Client: My target is an excinuclease from Kurthia zopfii, possibly just one domain of it: MNKRFKITKLDEQQNPTLTLEQCKEYFGTMPDFTYEDAFISKNKEGVTMTIKGDFFMWQIQDVSFPFRFFDGEIYVAVSHPIIMEKVQEIAGDLQAEFIEG

My starting binder is this nanobody: QVQLVETGGGLVQAGGSLRLSCAASGSTSSIDLYGWFRQAPGKEREFVATILRINGKTYYADSVKGRFTISRDNGKNMVYLQMHSLKPEDTAIYYCAAGRLSSDRGLITDDYWGQGTQVTVSS

Here is the predicted structure of the unmutated complex.
Amino acid sequence: MNKRFKITKLDEQQNPTLTLEQCKEYFGTMPDFTYEDAFISKNKEGVTMTIKGDFFMWQIQDVSFPFRFFDGEIYVAVSHPIIMEKVQEIAGDLQAEFIEG
Amino acid sequence: QVQLVETGGGLVQAGGSLRLSCAASGSTSSIDLYGWFRQAPGKEREFVATILRINGKTYYADSVKGRFTISRDNGKNMVYLQMHSLKPEDTAIYYCAAGRLSSDRGLITDDYWGQGTQVTVSS
Repeated sequence: MNKRFKITKLDEQQNPTLTLEQCKEYFGTMPDFTYEDAFISKNKEGVTMTIKGDFFMWQIQDVSFPFRFFDGEIYVAVSHPIIMEKVQEIAGDLQAEFIEG
Repeated sequence: QVQLVETGGGLVQAGGSLRLSCAASGSTSSIDLYGWFRQAPGKEREFVATILRINGKTYYADSVKGRFTISRDNGKNMVYLQMHSLKPEDTAIYYCAAGRLSSDRGLITDDYWGQGTQVTVSS
């Protein structure tokens, strides 16, 4: 099933502490990621919509999957166990937690 | 269409080894990944291992890391699961799966499944 996860690092007051700068630095060292400041999507009527945001695109062979930084946390849709393995790798490297939600 | 046939299951004592094979046939050029899943009686099917078709990168469930190895023979459309240090909790029907990557929808799917092969690990 397709589930949403977030990668988060909370302080003692339960505030997210990851910053975009830290994420750009981390993902910038990884050859299987590229940063994009927009995501292009099409609705069922073929209308193109551009969603601005901070997207770290995981490259897997010839396709890519978004990890979105928003408000101190990283969000990803998990449709398959290998995406979950990547989530666990990132969380471990950042000394962060991963939570369904 | 793609057909997957597993072989190599059987009865083995704890601590033993077994190698499963999966023969893929049909339109295999459309496949992006192969994997193994298992299902024990009364439990949900669980992920075991995946290998990507083109670059060969592998992924494993935590419960099998260091004990199981997935591999492929590109020329023969064969996928293998080498199992070592088997435990009674590895007892299950093992299924080969083949799937696709779709970035449009952010999906990785397992589109084709074999009929399964039984692995029984006795204590």

How does it sit on the target?

Consultant: The structures and binding effects here are all computed, not measured. Numbering runs sequentially along each chain, not by an antibody scheme. The binder's CDR2 lies against target Ile60, Gln61 and Ile82, and its framework Phe47 meets target Pro81. CDR3 reaches across target Val63, Phe65 and the stretch from Ser79 to Ile83, with binder Asp110 hydrogen-bonding to target His80.

Client: Take binder isoleucine 108 to tryptophan. This CDR3 residue nestles among target Phe65, His80, Ile82 and Ile83, with a backbone hydrogen bond to Ser79. Would you keep the mutant or drop it?

Consultant: Drop it; predicted binding suffers badly. No reliable bound arrangement emerges, probably because the indole is too big for this largely hydrophobic pocket.

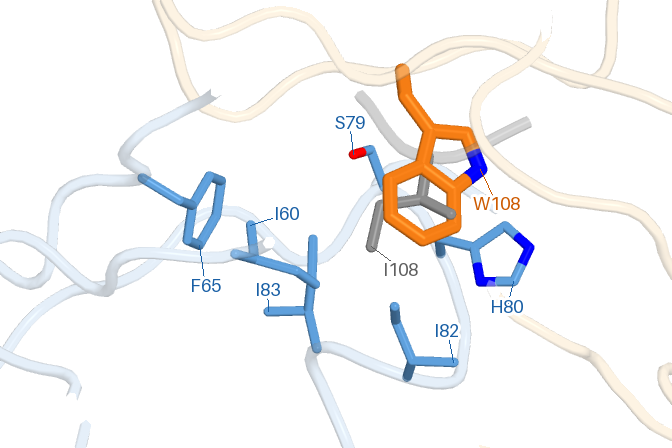
Isoleucine 108 to tryptophan, with the old side chain gray, the new one orange, and target residues including Phe65, His80 and Ile82 blue. Throughout, dashed lines are the polar contacts of just the one model drawn; a bond that most other predictions lack is treated as absent in the text.

Client: Binder Ser103 in CDR3 rests on target Val63. How does serine 103 to alanine alter the interaction?

Consultant: It leaves the predicted interaction about the same. Alanine only grazes Val63, which suggests the hydroxyl adds little. Serine stays.

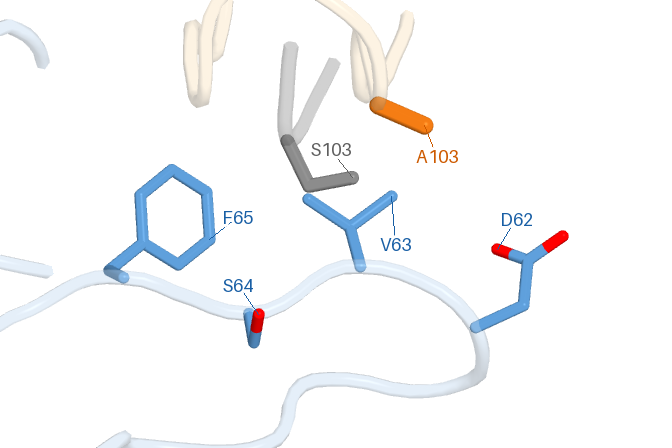
Serine 103 to alanine, beside target Val63, Ser64 and Phe65.

Client: Back in the pocket by target Phe65 and Ile82, is isoleucine 108 to asparagine something I'd regret ordering?

Consultant: Probably; modelled binding gets much worse. The binder has no convincing placement, likely because a polar amide is costly to bury among greasy side chains.

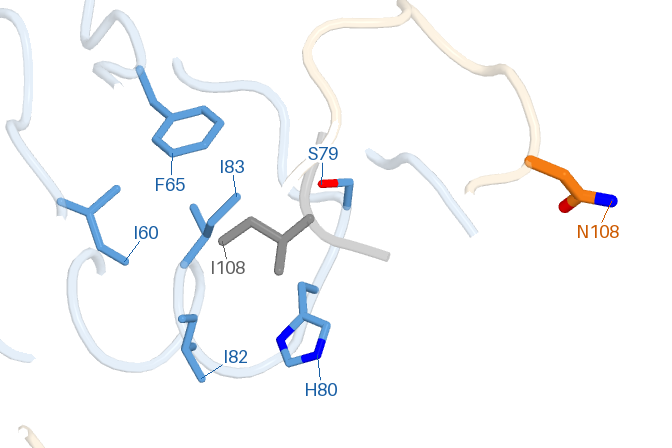
Isoleucine 108 to asparagine, laid onto the baseline pose among target Phe65, His80, Ile82 and Ile83.

Client: Binder Asn55 in CDR2 touches target Gln61 and shares a backbone hydrogen bond with it. What verdict would you give asparagine 55 to lysine?

Consultant: Neutral; predicted binding is essentially flat, so asparagine stays. Lysine makes both contacts too, so they seem to depend little on the side chain.

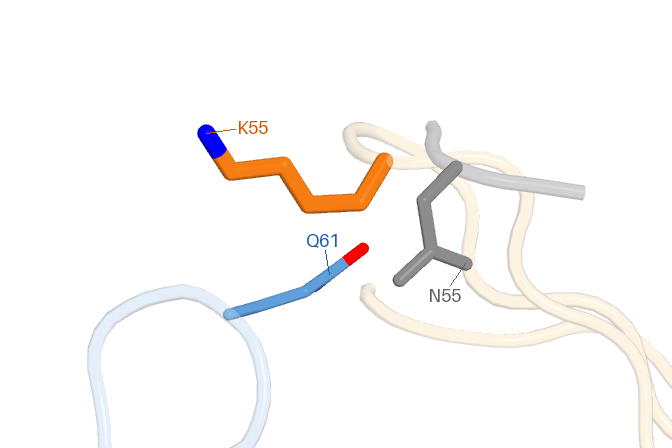
Asparagine 55 to lysine, next to target Gln61.

Client: Consider arginine 105 to glutamine with glycine 106 to glutamine, in CDR3. Arg105 has no lasting target contact, while Gly106 has a backbone hydrogen bond to target Ser79. Keep or drop?

Consultant: Keep it; predicted binding improves, and this becomes the baseline. Binder Gln105 still has no regular partner, while Gln106 trades the hydrogen bond for packing against target Phe39, Phe65 and Pro66. Covering that nonpolar patch may explain the gain, though neither mutation is tested alone.

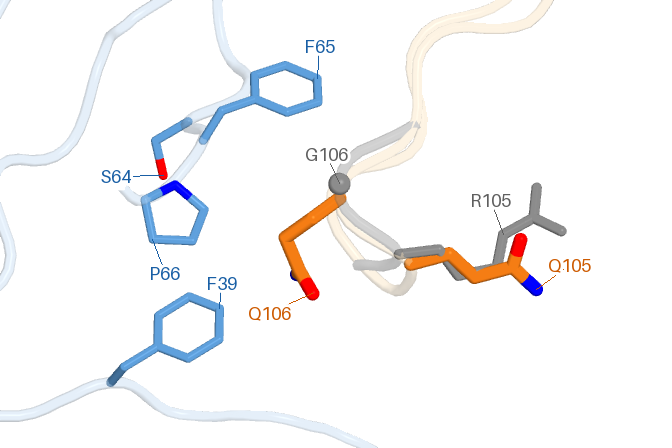
Arginine 105 to glutamine and glycine 106 to glutamine, with target Phe39, Phe65 and Pro66.

Client: In this baseline, CDR2's Tyr59 lies against target Trp58 and Ile82. What does tyrosine 59 to glutamine do to the interaction?

Consultant: The computed interaction is greatly diminished, and no dependable pose remains. Glutamine presumably cannot replace a broad ring against those hydrophobic residues.

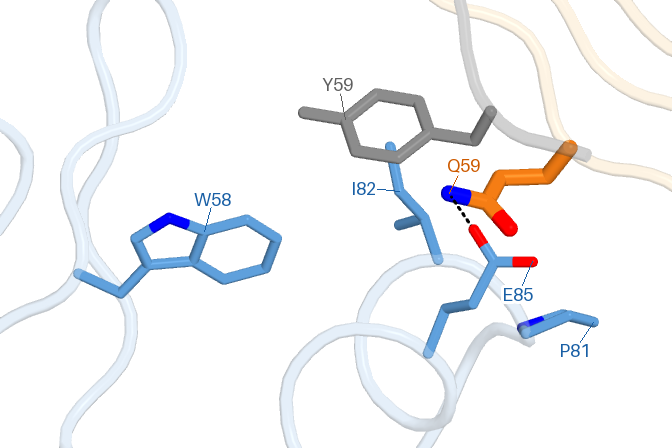
Tyrosine 59 to glutamine, near target Trp58, Ile82 and Glu85.

Client: Binder Leu33 in CDR1 leans on target His80. Would I regret leucine 33 to phenylalanine?

Consultant: Probably; expected binding gets far worse, with the binder's position left uncertain. The larger, rigid ring may crowd His80, which binder Ile108 and Asp110 also contact.

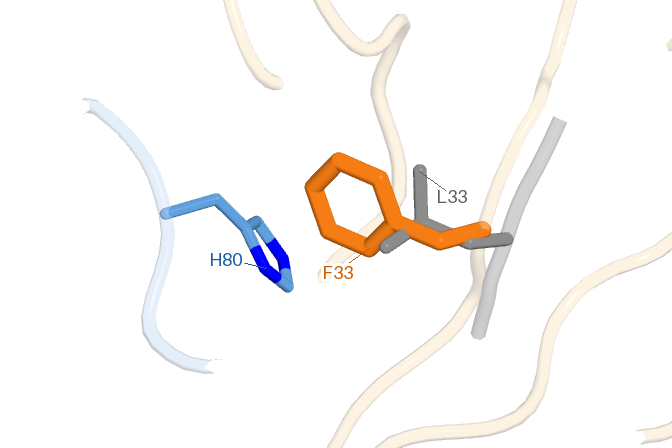
Leucine 33 to phenylalanine, beside target His80.

Client: Binder Asp104 in CDR3 just brushes target Lys42. Your verdict on aspartate 104 to valine?

Consultant: Neutral; modelled binding hardly moves. Valine makes no persistent contact, so the opposite charges apparently contribute little. Aspartate stays.

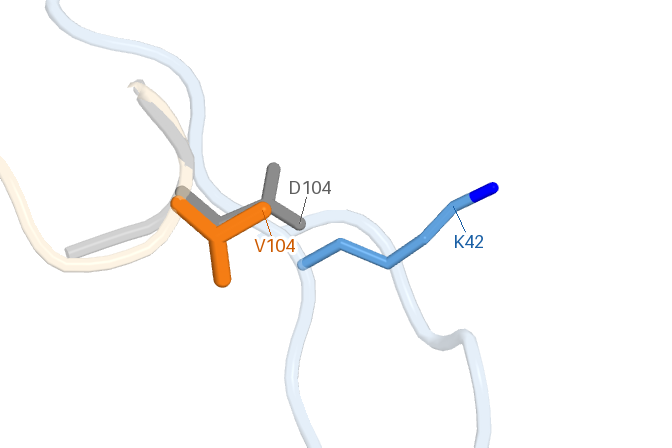
Aspartate 104 to valine, with target Lys42.

Client: Would you keep or drop tyrosine 59 to aspartate, replacing the ring that meets target Trp58 and Ile82?

Consultant: Drop it; predicted binding suffers severely, and no credible complex forms. A short, charged side chain likely forfeits the packing, and nearby target Glu85 may repel it.

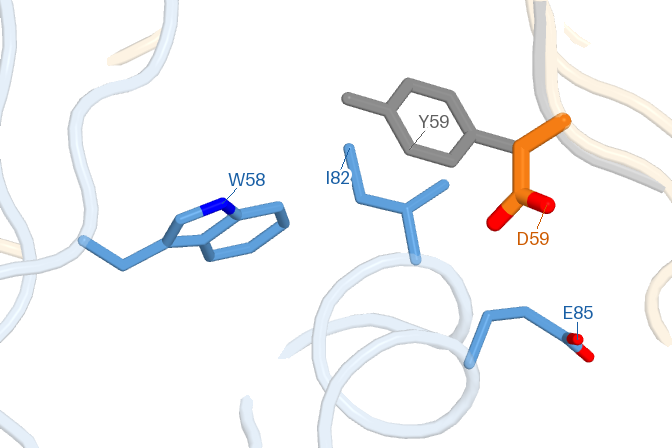
Tyrosine 59 to aspartate, overlaid on the baseline pose with target Trp58, Ile82 and Glu85.

Client: Binder Leu52 in CDR2 and Leu101 in CDR3 both contact target Ile60 and Gln61, and Leu101 also reaches target Val63. How does leucine 52 to glycine with leucine 101 to alanine change the interaction?

Consultant: It is sharply diminished in the prediction, with no settled pose. Trimming both leucines probably strips out hydrophobic packing, and glycine may loosen CDR2, but I can't divide the blame.

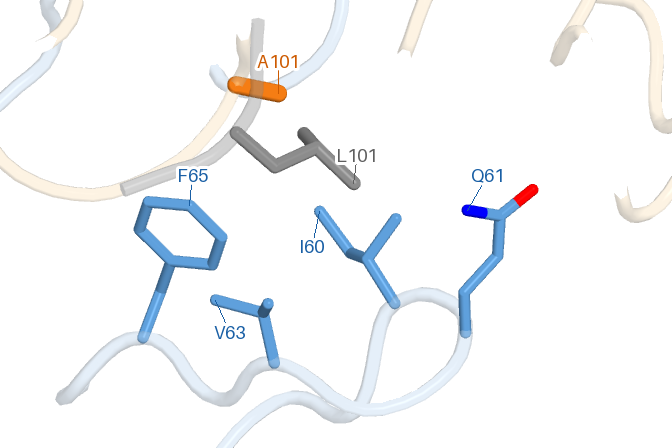
Leucine 101 to alanine, laid onto the baseline pose by target Ile60, Gln61 and Val63.

Client: Binder Ile54 in CDR2 has packing and a backbone hydrogen bond with target Gln61. Would I regret ordering isoleucine 54 to threonine?

Consultant: Not really; predicted binding is about unchanged. Threonine preserves both contacts, suggesting a fully hydrophobic side chain is unnecessary here. The baseline retains isoleucine.

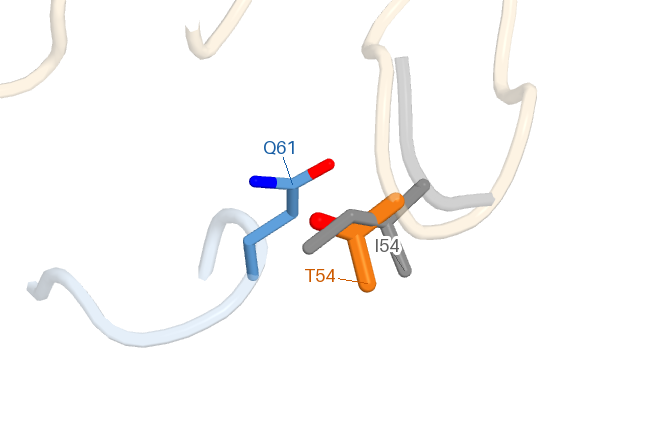
Isoleucine 54 to threonine, beside target Gln61.

Client: What is your verdict on leucine 101 to isoleucine, at the position touching target Ile60, Gln61 and Val63?

Consultant: Favourable; computed binding goes up, and the mutation joins the baseline. Ile101 holds on to target Val63 and exchanges Ile60 and Gln61 for Phe65. Branching closer to the backbone seems to fit this hydrophobic strand better.

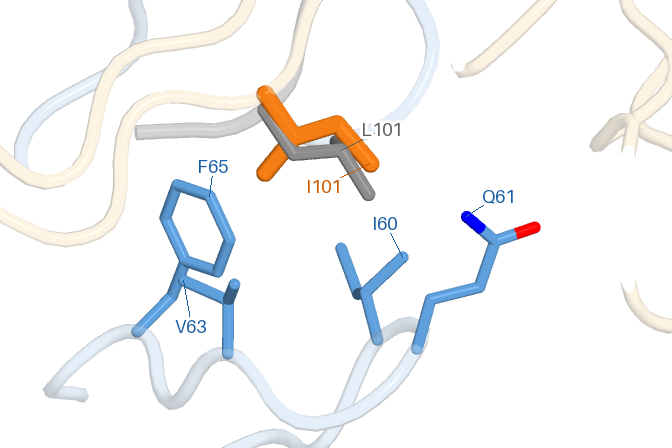
Leucine 101 to isoleucine, among target Ile60, Gln61, Val63 and Phe65.

Client: Binder Asp32 in CDR1 makes only glancing contact with target Gln61. Keep or drop aspartate 32 to glutamate?

Consultant: Drop it; predicted binding suffers greatly, leaving no trustworthy pose. So slight a contact doesn't explain so large a loss.

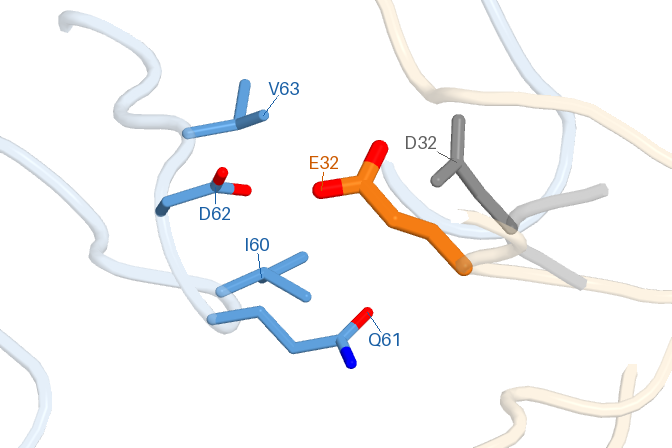
Aspartate 32 to glutamate, near target Ile60, Gln61, Asp62 and Val63.

Client: With binder Ile101 in place, Tyr59 still meets target Trp58 and Ile82. How does tyrosine 59 to aspartate affect the interaction now?

Consultant: The modelled interaction is again heavily diminished, without a well-defined complex. The gain at position 101 apparently cannot make up for the missing ring.

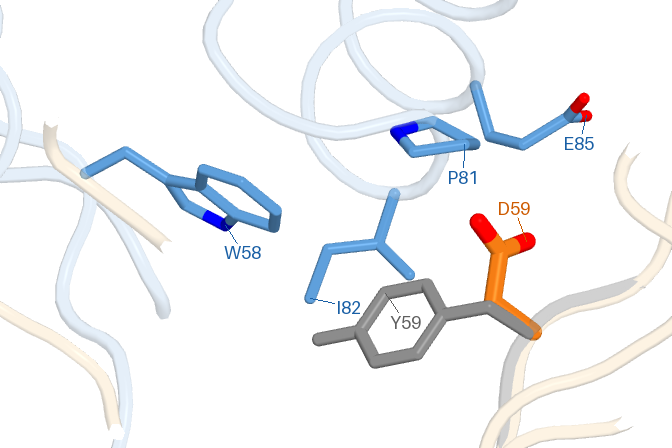
Tyrosine 59 to aspartate, superimposed on the baseline pose near target Trp58, Pro81, Ile82 and Glu85.

Client: Binder Thr50 in CDR2 touches target Ile82, which also lines the pocket holding binder Ile108. Would I regret threonine 50 to isoleucine together with isoleucine 108 to threonine?

Consultant: Probably; predicted binding gets much worse, and the binder cannot be placed with confidence. A smaller, polar residue may underfill the pocket, but this mutant alone can't separate the two mutations.

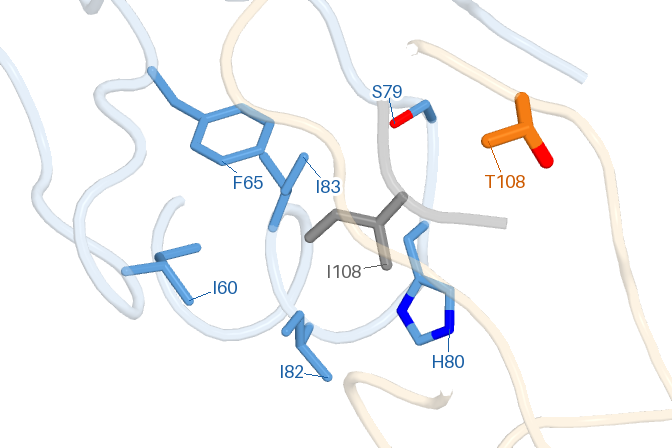
Isoleucine 108 to threonine, laid onto the baseline pose among target Phe65, His80, Ile82 and Ile83.

Client: And your verdict on threonine 50 to isoleucine by itself, at that contact with target Ile82?

Consultant: Unfavourable; predicted binding goes down, so threonine stays. Ile50 touches target His80 as well as Ile82, and binder Ile101 gains target Ile60, but binder Phe47 loses its contact with Ile82. The extra bulk may shift the neighbouring packing. The loss is smaller than the pair's, implying that threonine at 108 adds harm there.

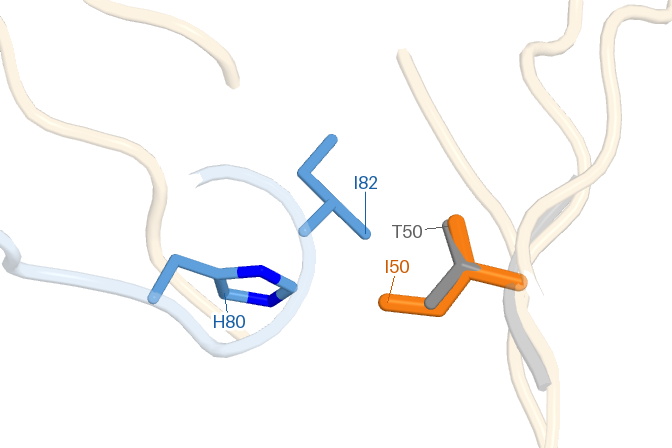
Threonine 50 to isoleucine, beside target His80 and Ile82.

Client: Binder Asp32 skims target Gln61, and binder Ser103 sits on target Val63. Would you keep aspartate 32 to glutamine with serine 103 to isoleucine?

Consultant: Drop it; expected binding suffers. Gln32 still skims Gln61 and Ile103 still sits on Val63, so the contacts reveal neither the cause nor which mutation is responsible.

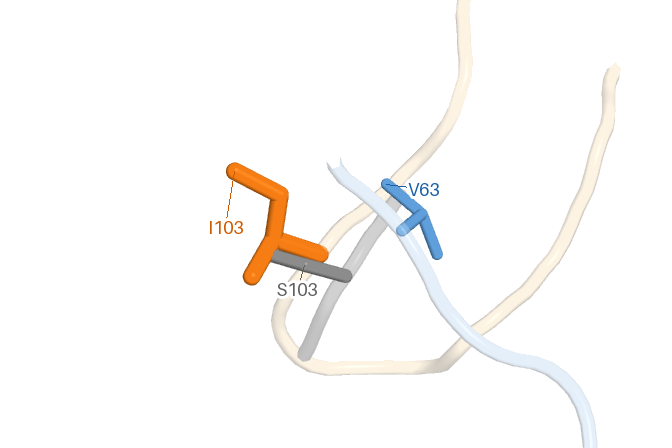
Serine 103 to isoleucine, next to target Val63.

Client: Binder Leu107 in CDR3 contacts target Asn2. How does leucine 107 to isoleucine alter the interaction?

Consultant: The predicted interaction is enhanced, and the mutation is carried forward. Ile107 lies against target Ser79 instead of Asn2. That may steady the loop where binder Ile108 makes its backbone hydrogen bond to the same serine.

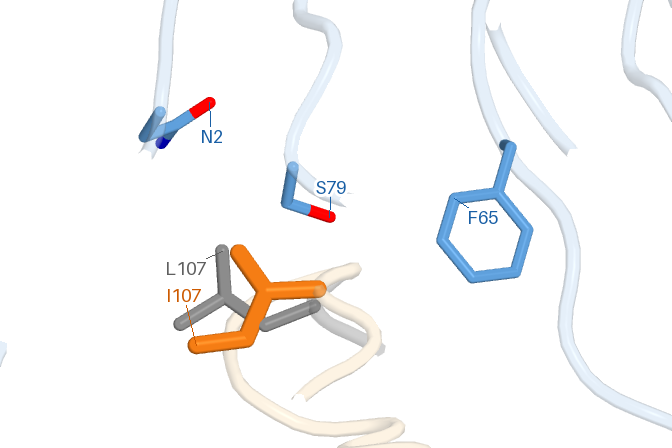
Leucine 107 to isoleucine, with target Asn2, Phe65 and Ser79.

Client: Which design comes out best overall?

Consultant: The one combining arginine 105 to glutamine, glycine 106 to glutamine, leucine 101 to isoleucine and leucine 107 to isoleucine, all in CDR3. It is predicted to bind far better than the start, though confidence in its modelled interface is only moderate.

Its sequence is: QVQLVETGGGLVQAGGSLRLSCAASGSTSSIDLYGWFRQAPGKEREFVATILRINGKTYYADSVKGRFTISRDNGKNMVYLQMHSLKPEDTAIYYCAAGRISSDQQIITDDYWGQGTQVTVSS

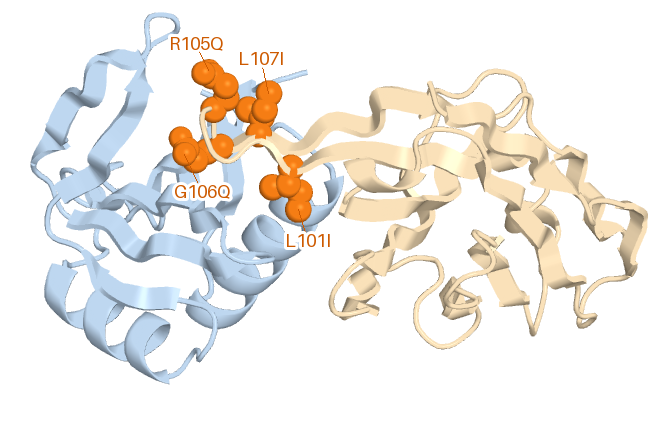
The whole final complex, with the target pale blue, the binder pale orange and the side chains that differ from the start as orange spheres.

Client: So what does this target want from a binder?

Consultant: The predictions favour closely fitted cover for the hydrophobic surface around target Val63, Phe65, Ile82 and Ile83. On the binder, that means isoleucine at 108 in the pocket, tyrosine at 59 against target Trp58 and Ile82, and isoleucine over leucine at 101 and 107. They also favour the glutamine pair at 105 and 106, with the latter reaching target Phe39, Phe65 and Pro66.

Binder Phe37 and Phe47 against target Pro81, and binder Asp110 bonded to target His80, support the final model, although no mutant tests them. Binder Asp62 lies near the like-charged target Glu85, a possible liability that is also untested. Binder positions 54, 55, 103 and 104 tolerate the single mutations tried, without gain.

The predictions argue against oversized or polar residues at binder 108, swapping the ring at 59 for a smaller polar group, trimming 52 and 101 together, and adding bulk at 33 or 50 beside target His80. Binder Asp32 also looks safest left alone. Around this patch, the shape of a side chain appears to matter more than simply making it larger or greasier.